# Substitutions in a minibinder against a Microcystis HEPN-like nuclease

Target, a MAE_28990/MAE_18760 family HEPN-like nuclease from Microcystis (possibly a single domain): MSKDNKTIEIFQKNLDEDMAWRIKELSILKTKIPRQKGTEQDVLIRARITTLYAHWEGFIKYAAECYLQFVSLRKLNYHELDYCFVAF

Starting minibinder, 91 residues: MSLREKLEEARDSIRERTEEARRAAKSPEDEIFVSFLIQMEEMVEAIIEDVDYLGPDEVFELLEEFRELLDRMSSDPEVPRIYDEVVERVR

Co-folded model of the target and the binder:
Amino acid sequence: MSKDNKTIEIFQKNLDEDMAWRIKELSILKTKIPRQKGTEQDVLIRARITTLYAHWEGFIKYAAECYLQFVSLRKLNYHELDYCFVAF
Amino acid sequence: MSLREKLEEARDSIRERTEEARRAAKSPEDEIFVSFLIQMEEMVEAIIEDVDYLGPDEVFELLEEFRELLDRMSSDPEVPRIYDEVVERVR
């Protein structure tokens, strides 16, 4: 229980931190887009949309990696405690 | 309703779901689910900010591209189900 809580807590922190910097970057990009219609606005809107797509994909890949690491750690703990076989 | 207003309703609905999911989260799977909802909310917000520039055709093209990405990457069937509900509100 205590090790599982620490592992879950680290997993939650890693996801929150990754999400936070991605949201911050998108917010900064938003502030640089001019309100005046024109080529500059068009290019920067497209750049922000491209960044949004990249962040969506990057976060999903990172979360999958963190999840696989979490599952691996639980399997190690399970094997180390053979007398307590419990399905989760 | 206008496309902007529909998108704003979808964003608000996602936000309510995100708050509920965060309060209930207890497992890594729950945290991944919350993170997908946050990303959905941010994606819709970005589209709202550019909706007049994009227009309806491009908005729906972007939503379809994100759906395809979500389908490749998520193992939780509830995530694409919620996404499809959100998009349906916009149609």
């Amino acid at each position: 229980m205590s090790k599982d809580n620490k592992t879950i807590e680290i997993f939650q922190k890693n996801l929150d931190e990754d999400m936070a910097w991605r949201i911050k970057e998108l917010s900064i990009l938003k502030t640089k887009i001019p309100r005046q219609k024109g080529t500059e606005q068009d290019v920067l809107i497209r750049a922000r949309i491209t960044t949004l797509y990249a962040h969506w994909e990057g976060f999903i890949k990172y979360a999958a990696e963190c999840y696989l690491q979490f599952v691996s750690l639980r399997k190690l703990n399970y094997h180390e405690l053979d007398y307590c076989f419990v399905a989760f | 309703m206008s496309l902007r207003e529909k998108l704003e309703e979808a964003r608000d609905s996602i936000r309510e779901r995100t708050e509920e999911a965060r309060r209930a989260a207890k497992s890594p799977e729950d945290e991944i689910f919350v993170s997908f909802l946050i990303q959905m909310e941010e994606m819709v917000e970005a589209i709202i900010e550019d909706v007049d520039y994009l227009g309806p055709d491009e908005v729906f093209e972007l939503l379809e591209e994100f759906r395809e990405l979500l389908d490749r990457m998520s193992s939780d069937p509830e995530v694409p189900r919620i996404y499809d509900e959100v998009v349906e509100r916009v149609r």

In the starting model, binder helices 2 and 3 lay along a helical face of the target. The site ran from Lys30, Ile45 and Arg48 at one end, past Trp56 and Ile60, to Phe11, Tyr67 and Phe70 at the other.

All structures and outcomes were computed, not measured, with effects judged by comparing how the predicted interfaces scored. Each candidate was built on the reference, the best design up to that point, and compared with it.

## The edge around target Lys30 and Arg48

The first candidate combined K26R, E49M and D50N, and scored below the reference. Binder Lys26, in a loop, had no stable contact, but on helix 2 Glu49 had formed salt bridges with target Lys30 and Arg48, and Asp50 with Arg48. The candidate could not be placed reliably on the target. Removing both negative charges may have been responsible, although no substitution was isolated.

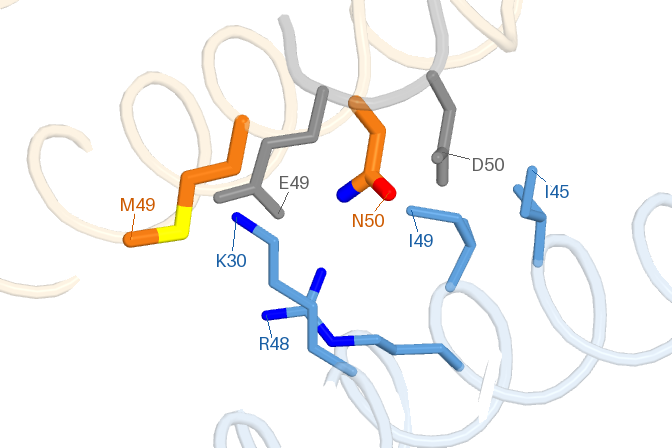
D50N and E49M near target Lys30, Ile45, Arg48 and Ile49, with old side chains in gray, new ones in orange and target residues in blue. Throughout, dashed lines are the polar contacts of just the one model drawn; the text goes by what most predictions agree on, which may be fewer bonds.

The predicted effect of E58D was negative. Binder Glu58, on helix 3, had only grazed target Arg46, yet shortening it by one methylene left the binding mode uncertain. So marginal a contact did not explain the loss.

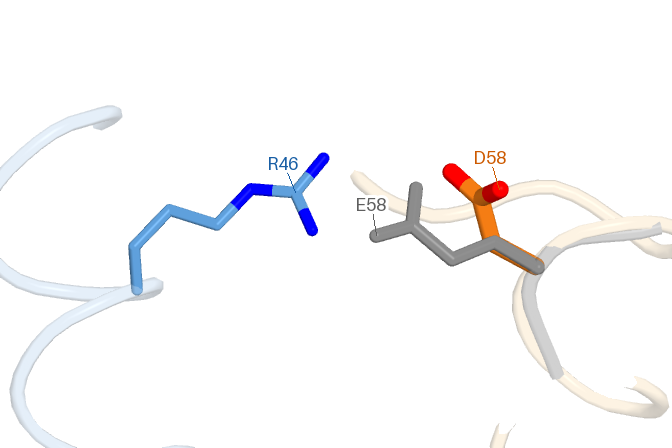
E58D beside target Arg46, with the candidate overlaid on the reference pose.

E49W was predicted to be harmless. The binder's tryptophan gave up the salt bridges to target Lys30 and Arg48 and rested against those side chains instead. Their long hydrocarbon stems may have offered enough packing to compensate. The reference was kept.

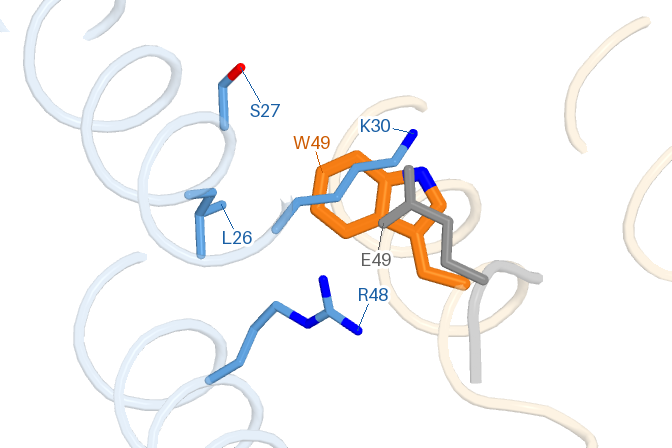
E49W with target Leu26, Ser27, Lys30 and Arg48.

## The region around target Trp56 and its flanks

S75P brought a predicted gain and became the reference. Neither serine nor proline at this binder loop position held a steady target contact in these models. Elsewhere, the backbone of binder Phe66 gained a hydrogen bond to target Trp56, binder Tyr83 reached the same tryptophan, and binder Leu70 met target Ile60, while binder Glu49 lost its bridge to target Arg48. Proline restricts the backbone and may have helped seat the neighboring helix.

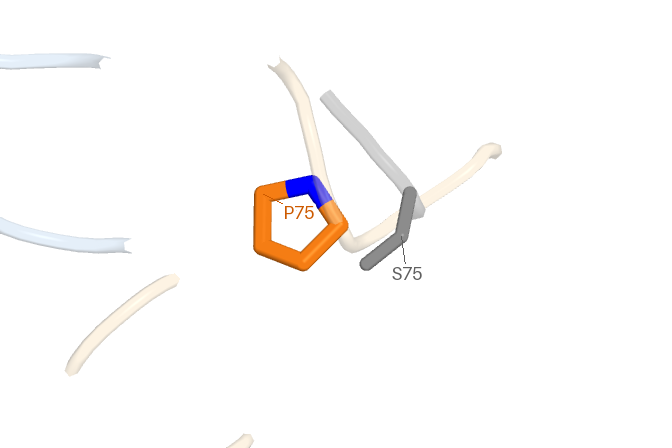
S75P in the binder loop, with no target residue near enough to be drawn.

The pair M40W and L70I ranked lower. Binder Met40 had brushed target Trp56, and binder Leu70 had lain against Trp56 and Ile60. Neither replacement kept a stable contact, and the binder shifted, also separating its Phe36 from target Ile60. Either the bulky indole or the branching of isoleucine close to the backbone could have disturbed the fit.

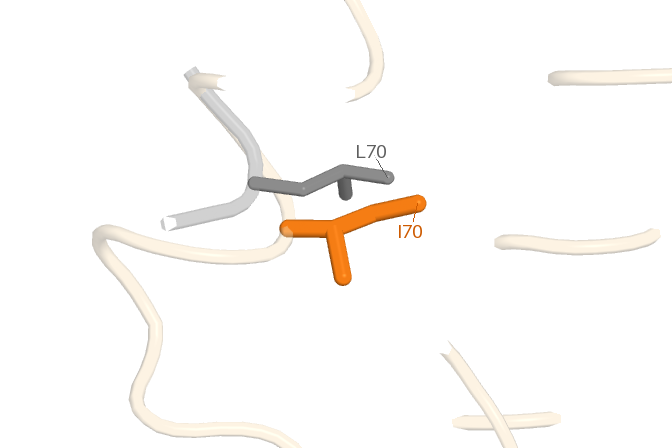
L70I, with the old binder overlaid on the new pose and no target residue within drawing range.

A46H was predicted to be harmful. Binder Ala46, on helix 2, had touched target Leu52. Histidine kept that contact, reached target Leu26 and Arg48, and hydrogen-bonded to the arginine. However, binder Met73 lost target Glu57 and binder Tyr83 lost target Trp56, suggesting that the larger side chain gained local contacts at the expense of the fit elsewhere.

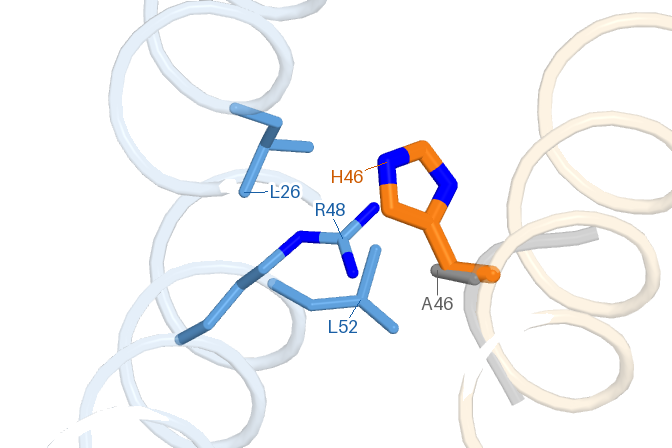
A46H among target Leu26, Arg48 and Leu52.

With Y53H, the candidate scored below the reference. Binder Tyr53, near the end of helix 2, had packed against target Asp42, Ile45 and Arg46 and hydrogen-bonded to Asp42 and Arg46. Histidine retained Ile45 and bonded to target Gln41 instead. Its shorter reach and smaller ring probably covered this partly polar patch less well.

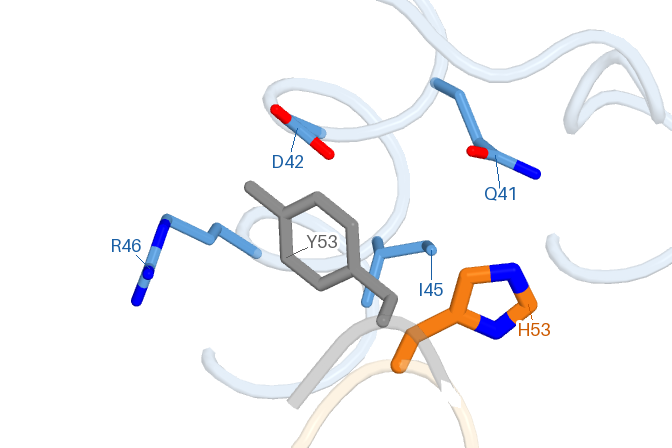
Y53H with target Gln41, Asp42, Ile45 and Arg46.

Together, E29D, F36M and L54F gave a predicted loss. Binder Asp29 preserved the glutamate's hydrogen bond to target Tyr67, and binder Phe54 added target Ile45 to the leucine's contact with Ile49. Binder Phe36 had spanned target Phe59, Ile60 and Ala63, whereas methionine reached only Ile60, which binder Leu70 no longer touched. Central packing thinned, but the loss could not be assigned to one substitution.

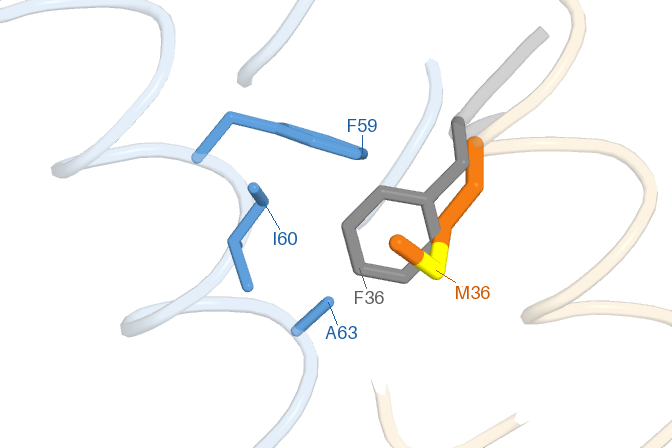
F36M facing target Phe59, Ile60 and Ala63.

The combination of E49K and D50S ranked far lower. Binder Glu49 and Asp50 had paired with target Lys30 and Arg48, respectively, and without them no dependable pose emerged. As in the first candidate, both acids were gone, and here a lysine also faced a positive patch, where repulsion plausibly added to the cost.

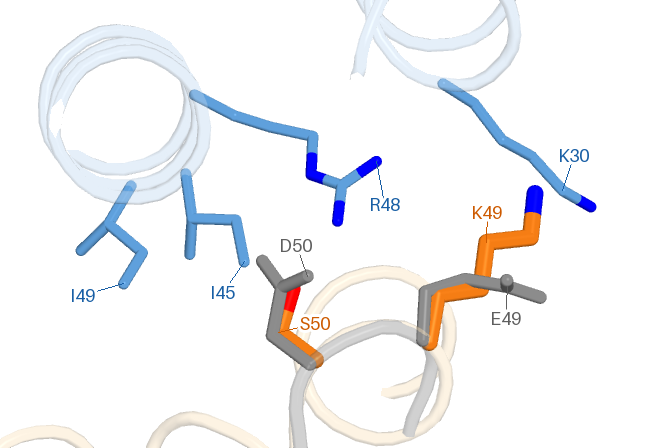
E49K and D50S, overlaid on the reference pose, near target Lys30, Ile45, Arg48 and Ile49.

F36V with F66M produced a large predicted gain, and both were carried into the new reference. Binder Val36 only skimmed the target's Phe59, Ile60 and Ala63. On helix 3, Met66 kept the phenylalanine's contacts with target Leu52 and Trp56, including the backbone hydrogen bond, but gave up target Tyr53. Binder Ile32 now reached target Cys66 and binder Met43 reached target Leu26, although the bridge from binder Glu49 to target Lys30 was lost. Removing two rigid rings may have let the helices settle more closely, but neither substitution was tested alone.

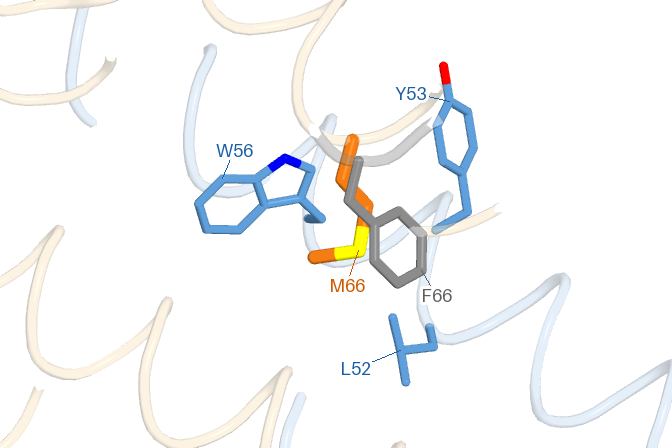
F66M against target Leu52, Tyr53 and Trp56.

## Both ends of the site and the helix 3 contacts

A candidate carrying P28S, E31R and I38Y scored level with the reference and was not retained. On binder helix 2, Ser28 touched target Ile8 and Phe70 as proline had, and Tyr38 took over isoleucine's contact with target Met19. Binder Arg31 exchanged the glutamate's hydrogen bond to target Gln12 for packing on Ile8, while binder Ser35 picked up a bond to Gln12. These positions appeared tolerant, unless opposing effects cancelled.

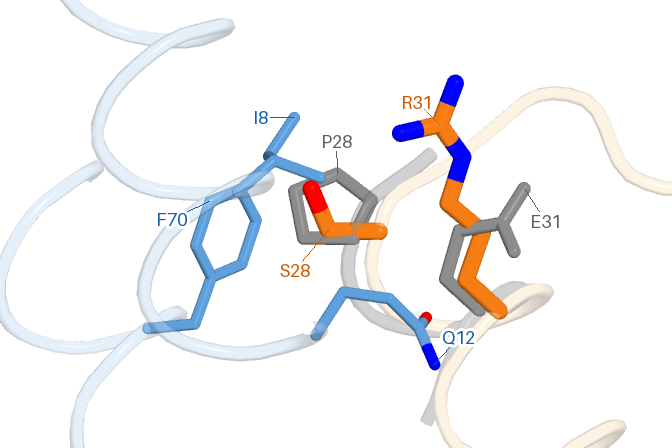
P28S and E31R near target Ile8, Gln12 and Phe70.

For Y53E, L69N and P75S, the predicted effect was strongly negative. Binder Glu53 kept target Ile45 but lost Gln41, and binder Asn69 kept target Trp56 and Glu57 but lost the target's Tyr53. In this reference, binder Pro75 lay against target Ala63, Ala64 and Tyr67, contacts that serine did not hold. The pose moved, consistent with a combined cost of making three packing residues more polar.

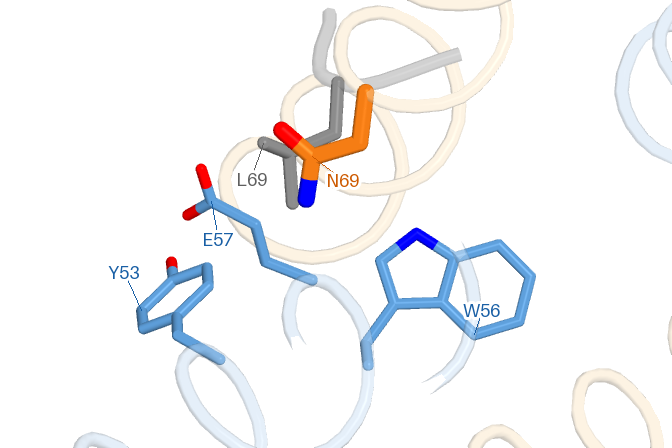
L69N with target Tyr53, Trp56 and Glu57.

D50M left the ranking essentially unchanged, so aspartate stayed. Binder Asp50 had bridged to target Lys30 and Arg48. Methionine kept the packing on target Ile45 and Arg48 and added Ile49, while binder Glu49 took over the bridge to Lys30. Either acid alone thus seemed dispensable when a large hydrophobic residue replaced it and its neighbor remained.

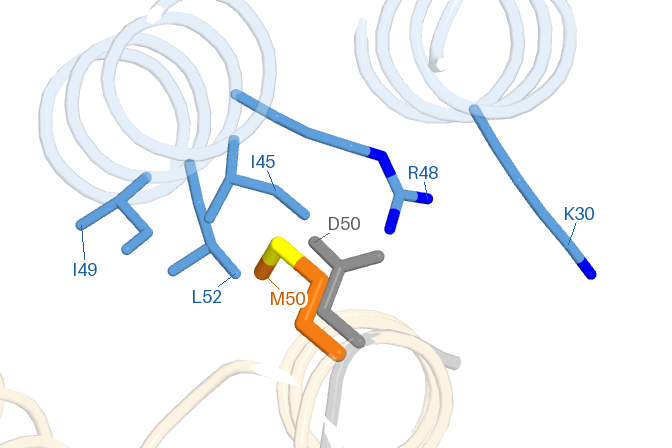
D50M among target Lys30, Ile45, Arg48, Ile49 and Leu52.

M40V, D50S and M66E together scored far below the reference. Binder Val40 still touched target Trp56, but binder Ser50 lost both salt bridges and kept only target Ile45. Binder Glu66 abandoned methionine's contacts with target Leu52 and Trp56 for the target's Tyr53, and the binder shifted. A carboxylate probably suited this hydrophobic surface poorly, and serine offered little of methionine's compensating bulk at position 50.

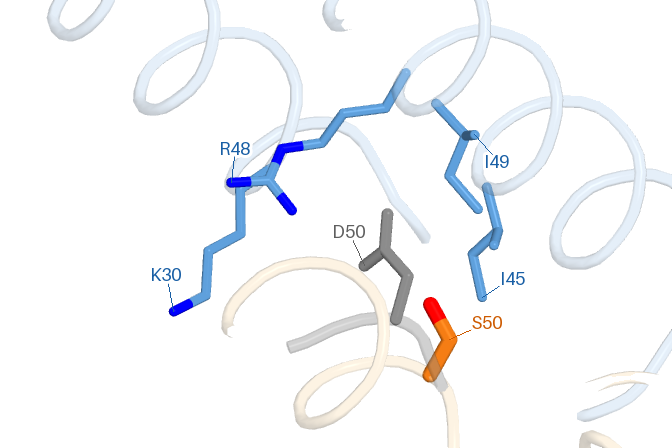
D50S near target Lys30, Ile45, Arg48 and Ile49.

## The hydrophobic surface from target Met19 to Ile60

The set Q39H, Y53F and E65Q was predicted to be harmful. Binder His39, midway along helix 2, added target Met19 and Ile23 to glutamine's contacts with Trp56 and Phe59. Binder Phe53 and Gln65 kept their predecessors' partners, despite losing a hydroxyl and a charge. Binder Ile32 slipped from target Cys66 and binder Leu69 from target Tyr53, but the contacts gave no clear cause for the loss.

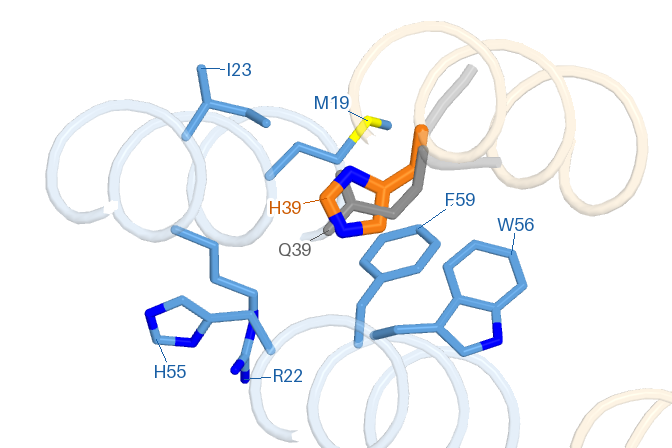
Q39H with target Met19, Arg22, Ile23, His55, Trp56 and Phe59.

L70F alone caused a large predicted loss. Binder Leu70 had touched both target Trp56 and Ile60, whereas phenylalanine touched only Trp56. On helix 2, binder Glu29 lost its salt bridge to target Arg74, and binder Ile32 and Ser35 lost target Cys66 and Leu15. Taken with the earlier isoleucine candidate, this suggested a space that suited the particular shape of leucine.

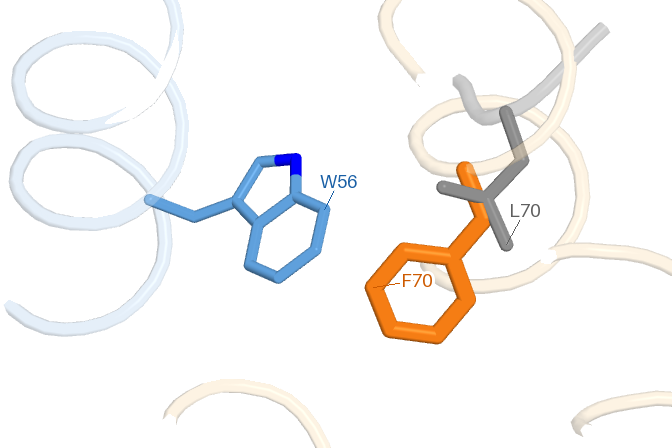
L70F beside target Trp56, with the old binder overlaid on the new pose.

When I32V, Y53H and L70F were combined, the candidate ranked far lower. Binder Val32 kept target Tyr67 but traded Cys66 for the target's Phe11 and Phe70. Binder His53 retained only target Ile45, and the binder's Phe70 made no lasting contact as the pose changed. Y53H and L70F had each been unfavorable alone, so little could be concluded about valine.

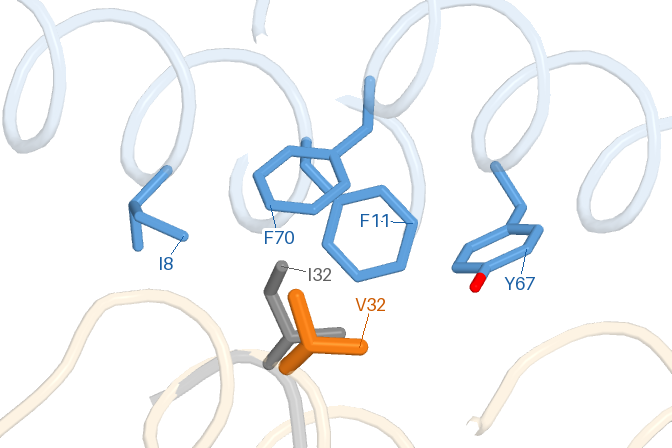
I32V near target Ile8, Phe11, Tyr67 and Phe70, with the old binder overlaid on the new pose.

P28A, Q39L and L69V scored above the reference and were adopted together. Binder Ala28 preserved proline's contacts with target Ile8 and Phe70. Binder Leu39 added target Met19 to Trp56 and Phe59, and binder Val69 added target Ile60 to Tyr53, Trp56 and Glu57. Binder Arg72 also formed a salt bridge with target Glu57. Histidine at 39 had reached Met19 too, so any benefit from leucine probably lay in its nonpolar character or shape, although the individual contributions were unresolved.

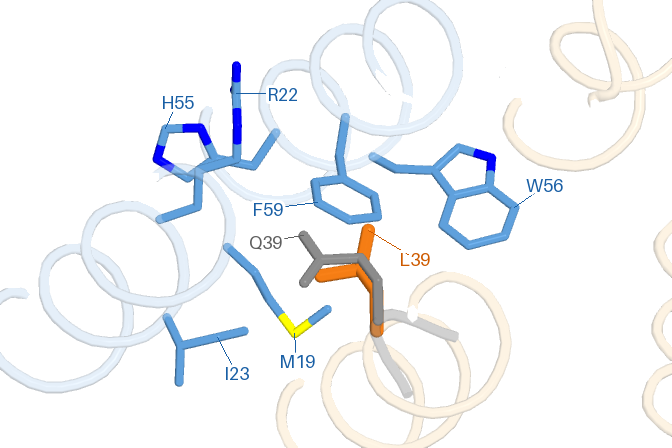
Q39L with target Met19, Arg22, Ile23, His55, Trp56 and Phe59.

## The interface as a whole

That candidate was the best overall. It carried P28A, F36V, Q39L, F66M, L69V and S75P, ranked far above the starting design and had a confidently predicted interface.

Final sequence: MSLREKLEEARDSIRERTEEARRAAKSAEDEIFVSVLILMEEMVEAIIEDVDYLGPDEVFELLEEMREVLDRMSPDPEVPRIYDEVVERVR

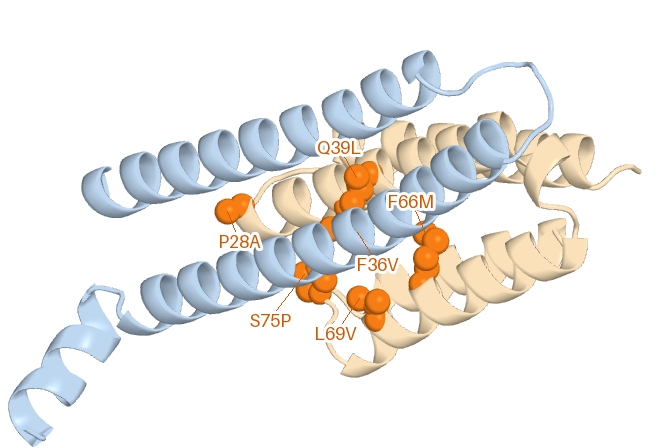
The whole final complex, with the target in pale blue, the binder in pale orange and side chains that differ from the start as orange spheres.

The predictions favored aliphatic side chains and methionine around target Trp56 and the neighboring Leu52, Phe59 and Ile60. Binder Val36, Leu39, Met40, Met43, Met66, Val69 and Leu70 covered this center. Leucine at 70 had direct support, whereas the residues at 36, 39, 66 and 69 succeeded only in combinations. Proline was favored at loop position 75, and binder Ile32 and Glu29 extended the interface to target Tyr67 and Arg74.

At the opposite end, the predictions favored a small residue at binder position 46, tyrosine at 53, glutamate over aspartate at 58, and at least one acid at 49 or 50 facing target Lys30 and Arg48, with a large hydrophobic residue tolerated in place of the other. They argued against phenylalanine at 70 and histidine at 46 or 53 and, less directly, against removing both acids or placing polar side chains at 66 and 69.